# Substitutions in an antibody Fv directed at ribonuclease VapC

The site studied on the bacterial ribonuclease VapC posed a mixed chemical problem. Its helices and loops placed aliphatic side chains beside arginines and acidic residues, so a binder had to cover nonpolar surface without burying polar groups unpartnered. Substitutions were made stepwise in an antibody Fv, each on the best design so far, termed the baseline. All structures and binding effects came from computation rather than measurement.

VapC sequence: MSFVLDTDHCVAVLRGRLDVNRFVEPGAMLYITAITVSELIYGAHKSDRPEVHMAAIDELLAAVVVLPFDTSAARQTGQLKDGLRRAGLLPGEADLQIAGIVLSYGHTLVTHNRRHFERVPGLELVDWL

Starting Fv: VH: EVQLVESGGGLVQPGGSLRLSCAASGFDFSDSLMSWVRQAPGKGLEWVSVIDPDGDTKYADSVKGRFTISRHNSKNTLYLQMNSLRAEDTAVYYCARYRLLGSVWGQGTTVTVSS VL: DIVMTQSPSFLSASVGDRVTITCRASQGVHNIYFAWYQQKPGKAPKLLIYAASNLHSGVPSRFSGSGSGTEFTLTISSLQPEDFATYYCQQGFLGSPWTFGQGTKLEIK

Predicted starting complex, target first:
Amino acid sequence: MSFVLDTDHCVAVLRGRLDVNRFVEPGAMLYITAITVSELIYGAHKSDRPEVHMAAIDELLAAVVVLPFDTSAARQTGQLKDGLRRAGLLPGEADLQIAGIVLSYGHTLVTHNRRHFERVPGLELVDWL
Amino acid sequence: EVQLVESGGGLVQPGGSLRLSCAASGFDFSDSLMSWVRQAPGKGLEWVSVIDPDGDTKYADSVKGRFTISRHNSKNTLYLQMNSLRAEDTAVYYCARYRLLGSVWGQGTTVTVSS
Amino acid sequence: DIVMTQSPSFLSASVGDRVTITCRASQGVHNIYFAWYQQKPGKAPKLLIYAASNLHSGVPSRFSGSGSGTEFTLTISSLQPEDFATYYCQQGFLGSPWTFGQGTKLEIK
Repeated sequence: MSFVLDTDHCVAVLRGRLDVNRFVEPGAMLYITAITVSELIYGAHKSDRPEVHMAAIDELLAAVVVLPFDTSAARQTGQLKDGLRRAGLLPGEADLQIAGIVLSYGHTLVTHNRRHFERVPGLELVDWL
Repeated sequence: EVQLVESGGGLVQPGGSLRLSCAASGFDFSDSLMSWVRQAPGKGLEWVSVIDPDGDTKYADSVKGRFTISRHNSKNTLYLQMNSLRAEDTAVYYCARYRLLGSVWGQGTTVTVSS
Repeated sequence: DIVMTQSPSFLSASVGDRVTITCRASQGVHNIYFAWYQQKPGKAPKLLIYAASNLHSGVPSRFSGSGSGTEFTLTISSLQPEDFATYYCQQGFLGSPWTFGQGTKLEIK
């Protein structure tokens, strides 16, 4: 079972508030999406100490695998978007793209924002916070 | 740019008390996890205690009940209150900032517990 | 508690040699929490390797780290005189006490 961390989980890891060892095998790869990278960089630039937060993000990025928004993810996102639009449940574009990436790899999304993703068919969710 | 400066070490008799301080600069102290690590003469490194940004603490079994870690965020200062000191507490005490993937350390302050 | 055991405890080598130090953990440690430190006499430890294999900023490229789970390795590909030091492995995370290996003292010549 492979896990993709959302932004809140990445922030918790960066701040030393989340012990990943409690949830995964010691050698397990940790994944994040390119969309989450964008959100982390945005948060760092908004902060009072951008260079400090950027350095921490760079260390995290060196220790995890970043999943791209590639053609497979884009196909998943497009199909998902149509289905959720017809059901009146369309989330924000960033959440939709995260879901599309995670679905394209068949991984489990780790998120504290279950409301944002619980309506996505076939998306496995866990919350480590 | 990150600086951690320990102070308050000295000579103290067994059963005595001592308070260590660590002045922090160059990072967001109030949002950082902070730790004390000690090294007895000629020995390896031993973790002592940690405090998170919310004030939650953990201690090594060897010091539990005798040592108290605390922080004053507006002063960017970490503290270690050491009570009921024993000869085996003799060490250099380092202040350390937890980083996601490793710690940054100060230069240490020496505590000697002897009769 | 996780016990970290280093091998060897002492190592004597010549300038230019390849040096390998091993750290064994009594339980699995996720790579993100595993680090190597260098300590010179009278100085505080300095971070060398974080997340098992990543060089800390300013660390020479002759240092490298590898391994996962219960066995981790620090390698110095071509030993230099300034590498005389004691090396410690460390596991550290919020959920349990940080622990260090007993140290490996590296002597040149």

Residues were numbered sequentially along each chain, not by an antibody numbering scheme.

## CDR-L1 and CDR-H1

In step 1, VL Y33F in CDR-L1 was predicted to be deleterious. The substitution removed a hydroxyl and kept the aromatic ring. Neither the starting Fv nor the variant could be placed reliably on VapC, so no particular contact could account for the loss.

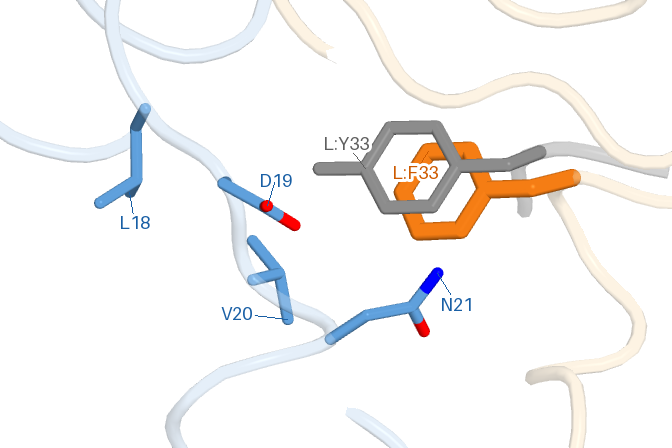
VL Y33F is shown with VapC Leu18, Asp19, Val20 and Asn21, with the old side chain in gray, the new one in orange and target residues in blue. These views use one predicted model apiece and draw its polar contacts as dashes; the text goes by what most predictions agree on, which may be fewer bonds.

Step 2, VL H30R in the same loop, also scored below the baseline. A compact imidazole gave way to a long, positively charged side chain, but the binding mode remained uncertain and offered no explanation.

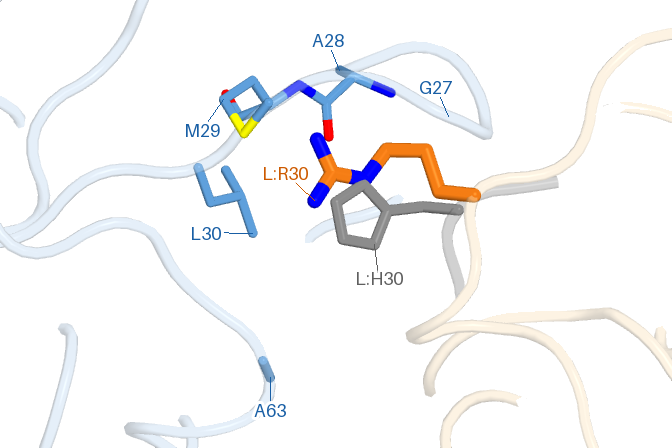
VL H30R is shown near VapC Gly27, Ala28, Met29, Leu30 and Ala63, with the old binder laid onto the new pose.

VH D28E in CDR-H1, step 3, was predicted to be neutral. It kept the negative charge and added a methylene, and the Fv still lacked a well-defined placement. The starting design remained the baseline.

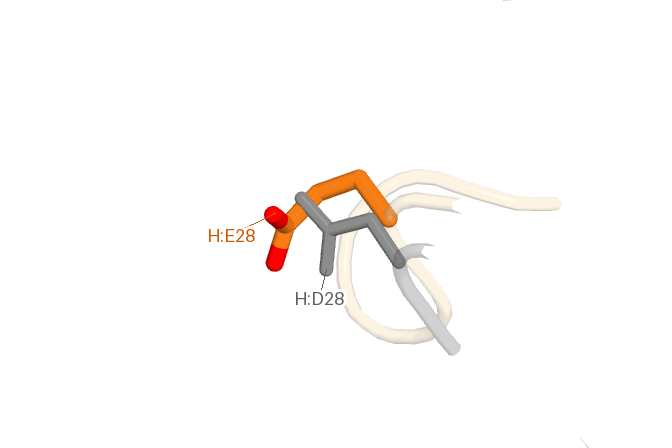
VH D28E is shown with no VapC residue close enough to be drawn.

## The CDR3 loops and CDR-L1

Step 4 introduced VL F93S in CDR-L3 and gave a predicted gain, becoming the new baseline. The Fv now adopted a defined pose, in which VL Ser93 lightly brushed VapC Asp19 and Asn21. A small hydroxyl side chain probably suited these polar neighbours better than a bulky phenyl ring, although the earlier position of that ring was uncertain.

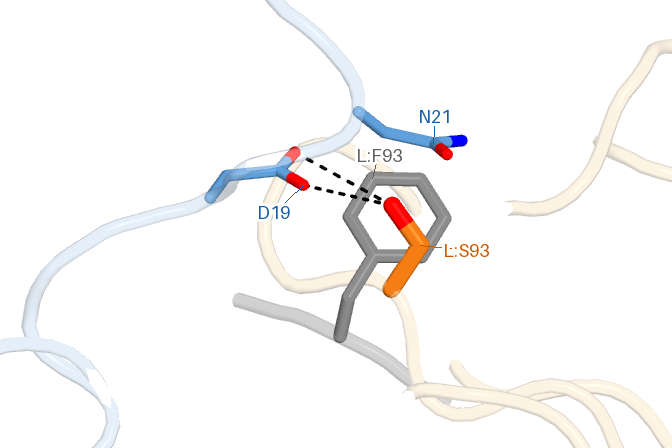
VL F93S is shown with VapC Asp19 and Asn21.

In step 5, VL Y33F was made on this new baseline and produced a large predicted loss. VL Tyr33 had hydrogen-bonded to the backbone of VapC Leu18 and Val20 while resting against Asp19, Val20 and Asn21. With phenylalanine, the pose was no longer reliable, suggesting that the hydroxyl helped to anchor the Fv on this stretch of main chain.

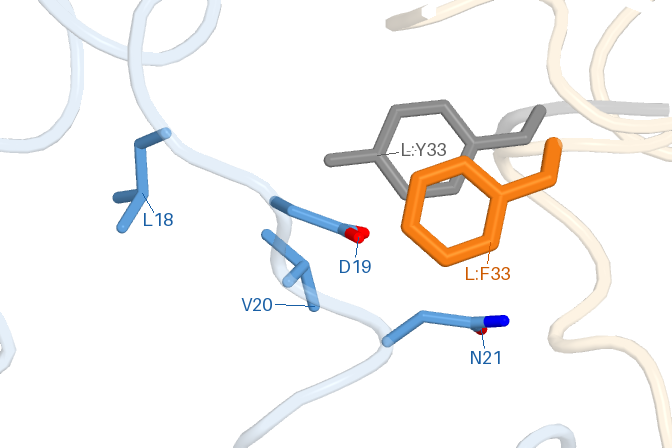
VL Y33F is shown with VapC Leu18, Asp19, Val20 and Asn21, with the variant laid onto the earlier design's pose.

Step 6 combined VH L101A in CDR-H3 with VL G92S in CDR-L3 and scored above the baseline, so both were carried forward. VH Ala101 lay against VapC Glu59, as the leucine had, and VL position 92 made no persistent target contact in either form. Less nonpolar bulk beside a carboxylate may have helped, as may a less flexible CDR-L3, but neither substitution was tested alone.

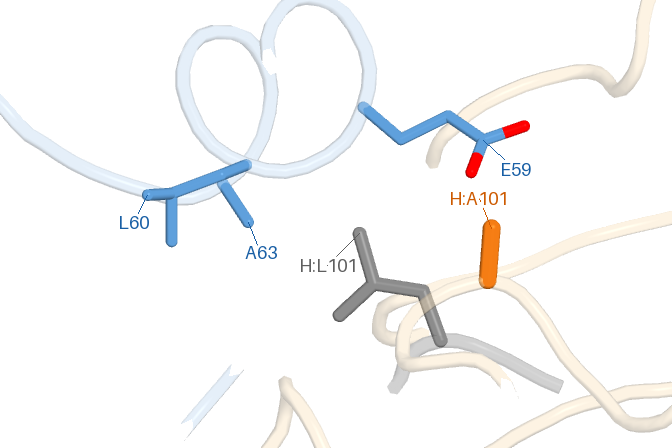
VH L101A is shown with VapC Glu59, Leu60 and Ala63.

## The VL contact surface and CDR-H1

The pair in step 7, VL I32A in CDR-L1 and VL Y50P in the framework, was predicted to be strongly deleterious. VL Ile32 had made nonpolar contact with VapC Val20 and Leu30, and VL Tyr50 had leaned on VapC Glu59 and Ala62. The variant could not be positioned with confidence. Both substitutions removed packing surface, and this step did not separate their effects.

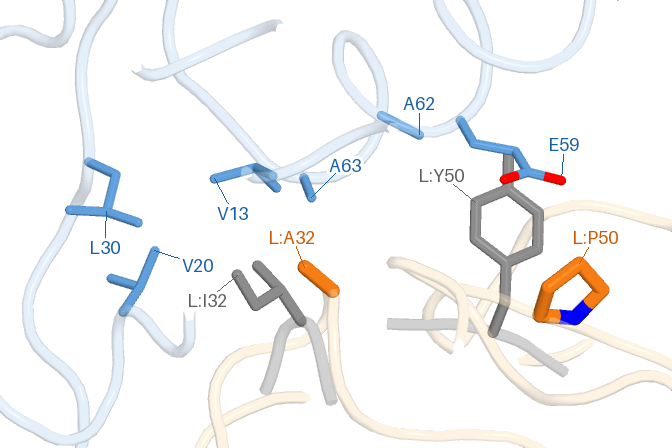
VL I32A and VL Y50P are shown with VapC Val13, Val20, Leu30, Glu59, Ala62 and Ala63.

Step 8 returned to VL Y33F, which again scored below the baseline. This time the pose held, and the phenyl ring still met VapC Asp19, Val20 and Asn21. The hydrogen bonds to the backbone of VapC Leu18 and Val20 disappeared, as did one between VL Ser93 and VapC Asp19. Because the ring contacts survived, the loss pointed more directly to the hydroxyl.

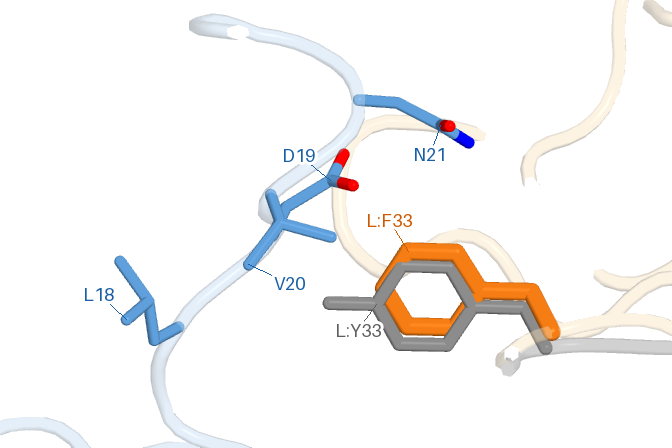
VL Y33F is shown beside VapC Leu18, Asp19, Val20 and Asn21.

In step 9, VL N54D in CDR-L2 brought a large predicted loss. VL Asn54 had touched VapC Ala62 and hydrogen-bonded to its backbone, whereas the variant had no dependable pose. Aspartate is nearly the same shape as asparagine, but its charged side chain cannot donate a hydrogen bond. A carboxylate facing a backbone carbonyl was therefore a plausible cause.

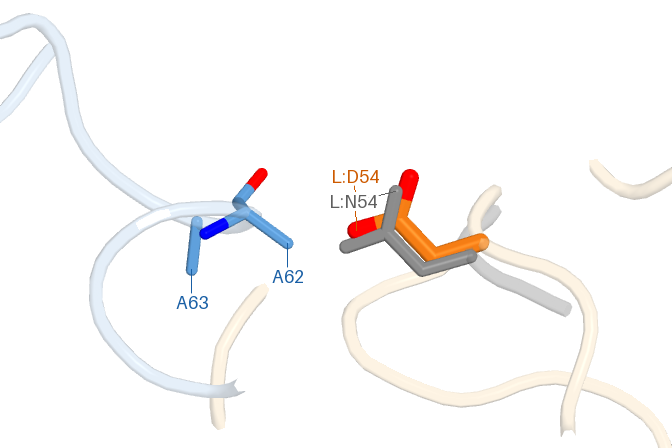
VL N54D is shown with VapC Ala62 and Ala63.

VH L33F in CDR-H1, step 10, scored far below the baseline. The leucine had only grazed VapC Arg15 and Gly16, yet phenylalanine left the placement of the Fv uncertain. The larger, rigid ring may have crowded the target or neighbouring antibody loops; a marginal contact did not necessarily mean spare room.

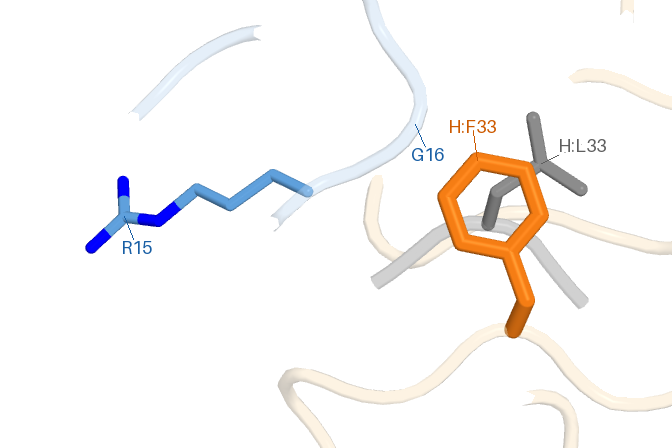
VH L33F is shown with VapC Arg15 and Gly16.

Step 11 made VL Y50P alone and was predicted to be deleterious. Proline kept no lasting contact with the target where tyrosine had met VapC Glu59 and Ala62, and it may also have strained the backbone leading into CDR-L2. The loss was smaller than in step 7, on the same baseline, implying that VL I32A had added to the damage there.

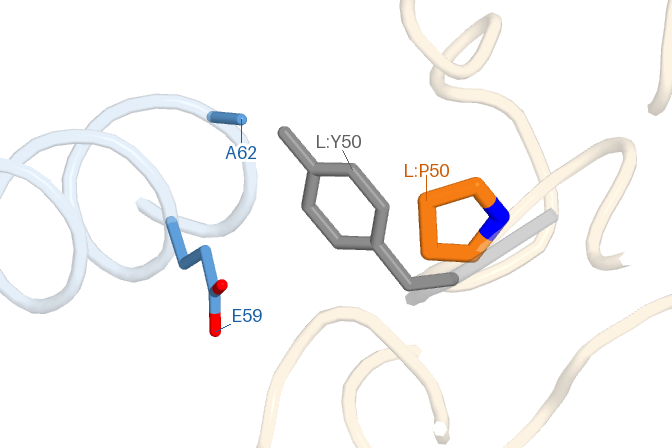
VL Y50P is shown with VapC Glu59 and Ala62.

## CDR-H3 and CDR-H2

In step 12, VH S103A in CDR-H3 gave a large predicted gain and was carried forward. Neither serine nor alanine engaged the target steadily, but contacts shifted elsewhere. VH Asp28 now met VapC His53, VH Pro53 met VapC Arg15, and VH Arg99 met VapC Leu14. Meanwhile, VH Tyr98 lost contact with VapC Arg15 and Gly16, and VH Leu100 with VapC Val13. The benefit thus appeared indirect: removing the hydroxyl may have altered the loop's conformation and reseated VH on the site.

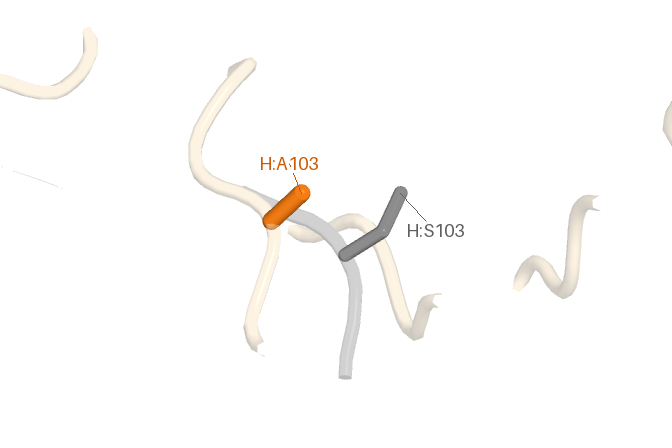
VH S103A is shown with no VapC residue near enough to be drawn.

Step 13, VH L100I in the same loop, scored below the new baseline. Isoleucine touched the same VapC residues as leucine, namely Leu14, Glu59 and Leu60. Elsewhere, VL Tyr50 gained contact with VapC Ala62, but packing was lost between VH Asp31 and VapC Arg15 and between VH Arg99 and VapC Leu14. Branching closer to the backbone may have disturbed the surrounding fit despite the unchanged size.

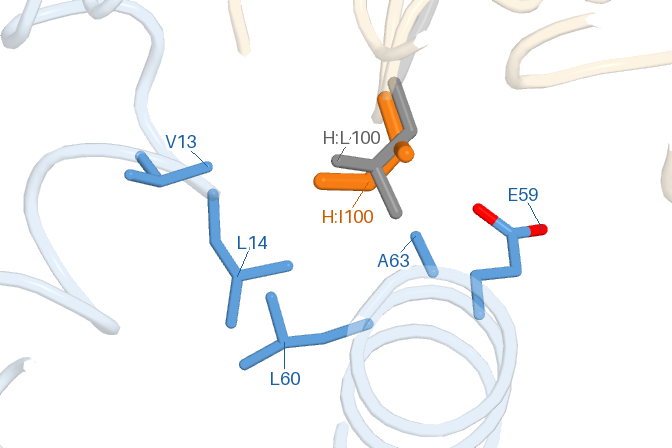
VH L100I is shown with VapC Val13, Leu14, Glu59, Leu60 and Ala63.

VH D52E in CDR-H2, step 14, was predicted to be strongly deleterious. Aspartate had made glancing contact with VapC Arg17, and glutamate made similarly faint contact with Gly16 and Arg17. These contacts did not explain so large a loss, although the longer side chain might have perturbed the loop.

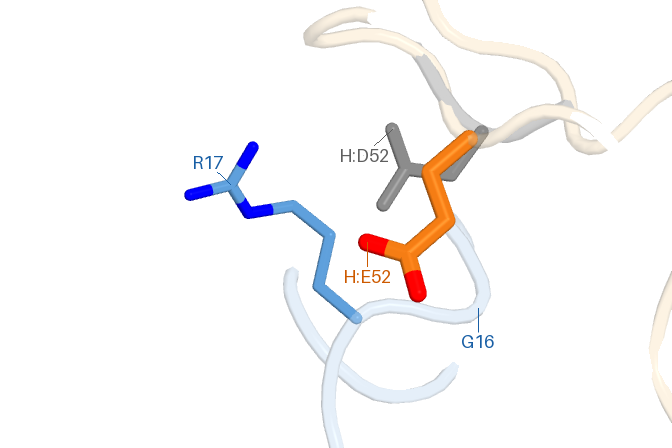
VH D52E is shown with VapC Gly16 and Arg17.

## The whole interface

The best design came from step 12 and carried VH L101A and S103A together with VL G92S and F93S. It scored far above the starting Fv, and its interface was predicted with confidence.

Final Fv: VH: EVQLVESGGGLVQPGGSLRLSCAASGFDFSDSLMSWVRQAPGKGLEWVSVIDPDGDTKYADSVKGRFTISRHNSKNTLYLQMNSLRAEDTAVYYCARYRLAGAVWGQGTTVTVSS VL: DIVMTQSPSFLSASVGDRVTITCRASQGVHNIYFAWYQQKPGKAPKLLIYAASNLHSGVPSRFSGSGSGTEFTLTISSLQPEDFATYYCQQSSLGSPWTFGQGTKLEIK

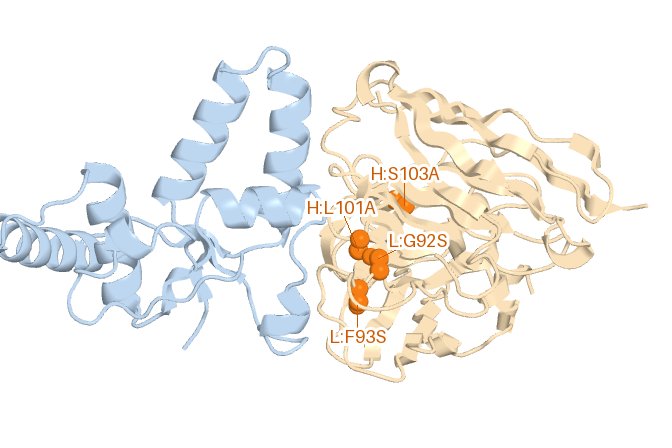
The final complex is shown with VapC in pale blue, the Fv in pale orange and the side chains that differ from the start as orange spheres.

In VL, the predictions favored hydrogen bonds to the VapC backbone, supported by close packing. VL Tyr33 bonded to the main chain of VapC Leu18 and Val20, and VL His30 to that of VapC Ala28, while aliphatic VL Ile32 covered VapC Val20 and Leu30. In CDR-L3, small, polar Ser93 bonded to VapC Asn21, while VL Leu94 and the VL Gly95 backbone engaged the loop around VapC Asp19. Aromatic VL Tyr50 and the neutral amide of VL Asn54 met VapC Glu59 and Ala62, respectively.

In VH, the favored design set complementary charges around a nonpolar contact. VH Leu100 lay against VapC Leu14, Glu59 and Leu60. VH Asp31, Asp54 and Arg99 formed modelled salt bridges with VapC Arg15, Arg17 and Glu59, respectively, although none was tested by substitution. Alanine was preferred to serine at VH 103, whereas VH Ala101 and VL Ser92 were supported only as a pair.

The predictions disfavored removing the hydroxyl at VL 33, placing a carboxylate at VL 54 or proline at VL 50, and probably shortening VL Ile32. They also disfavored seemingly conservative changes in VH: an aromatic ring at 33, a longer acid at 52 and a β-branched side chain at 100.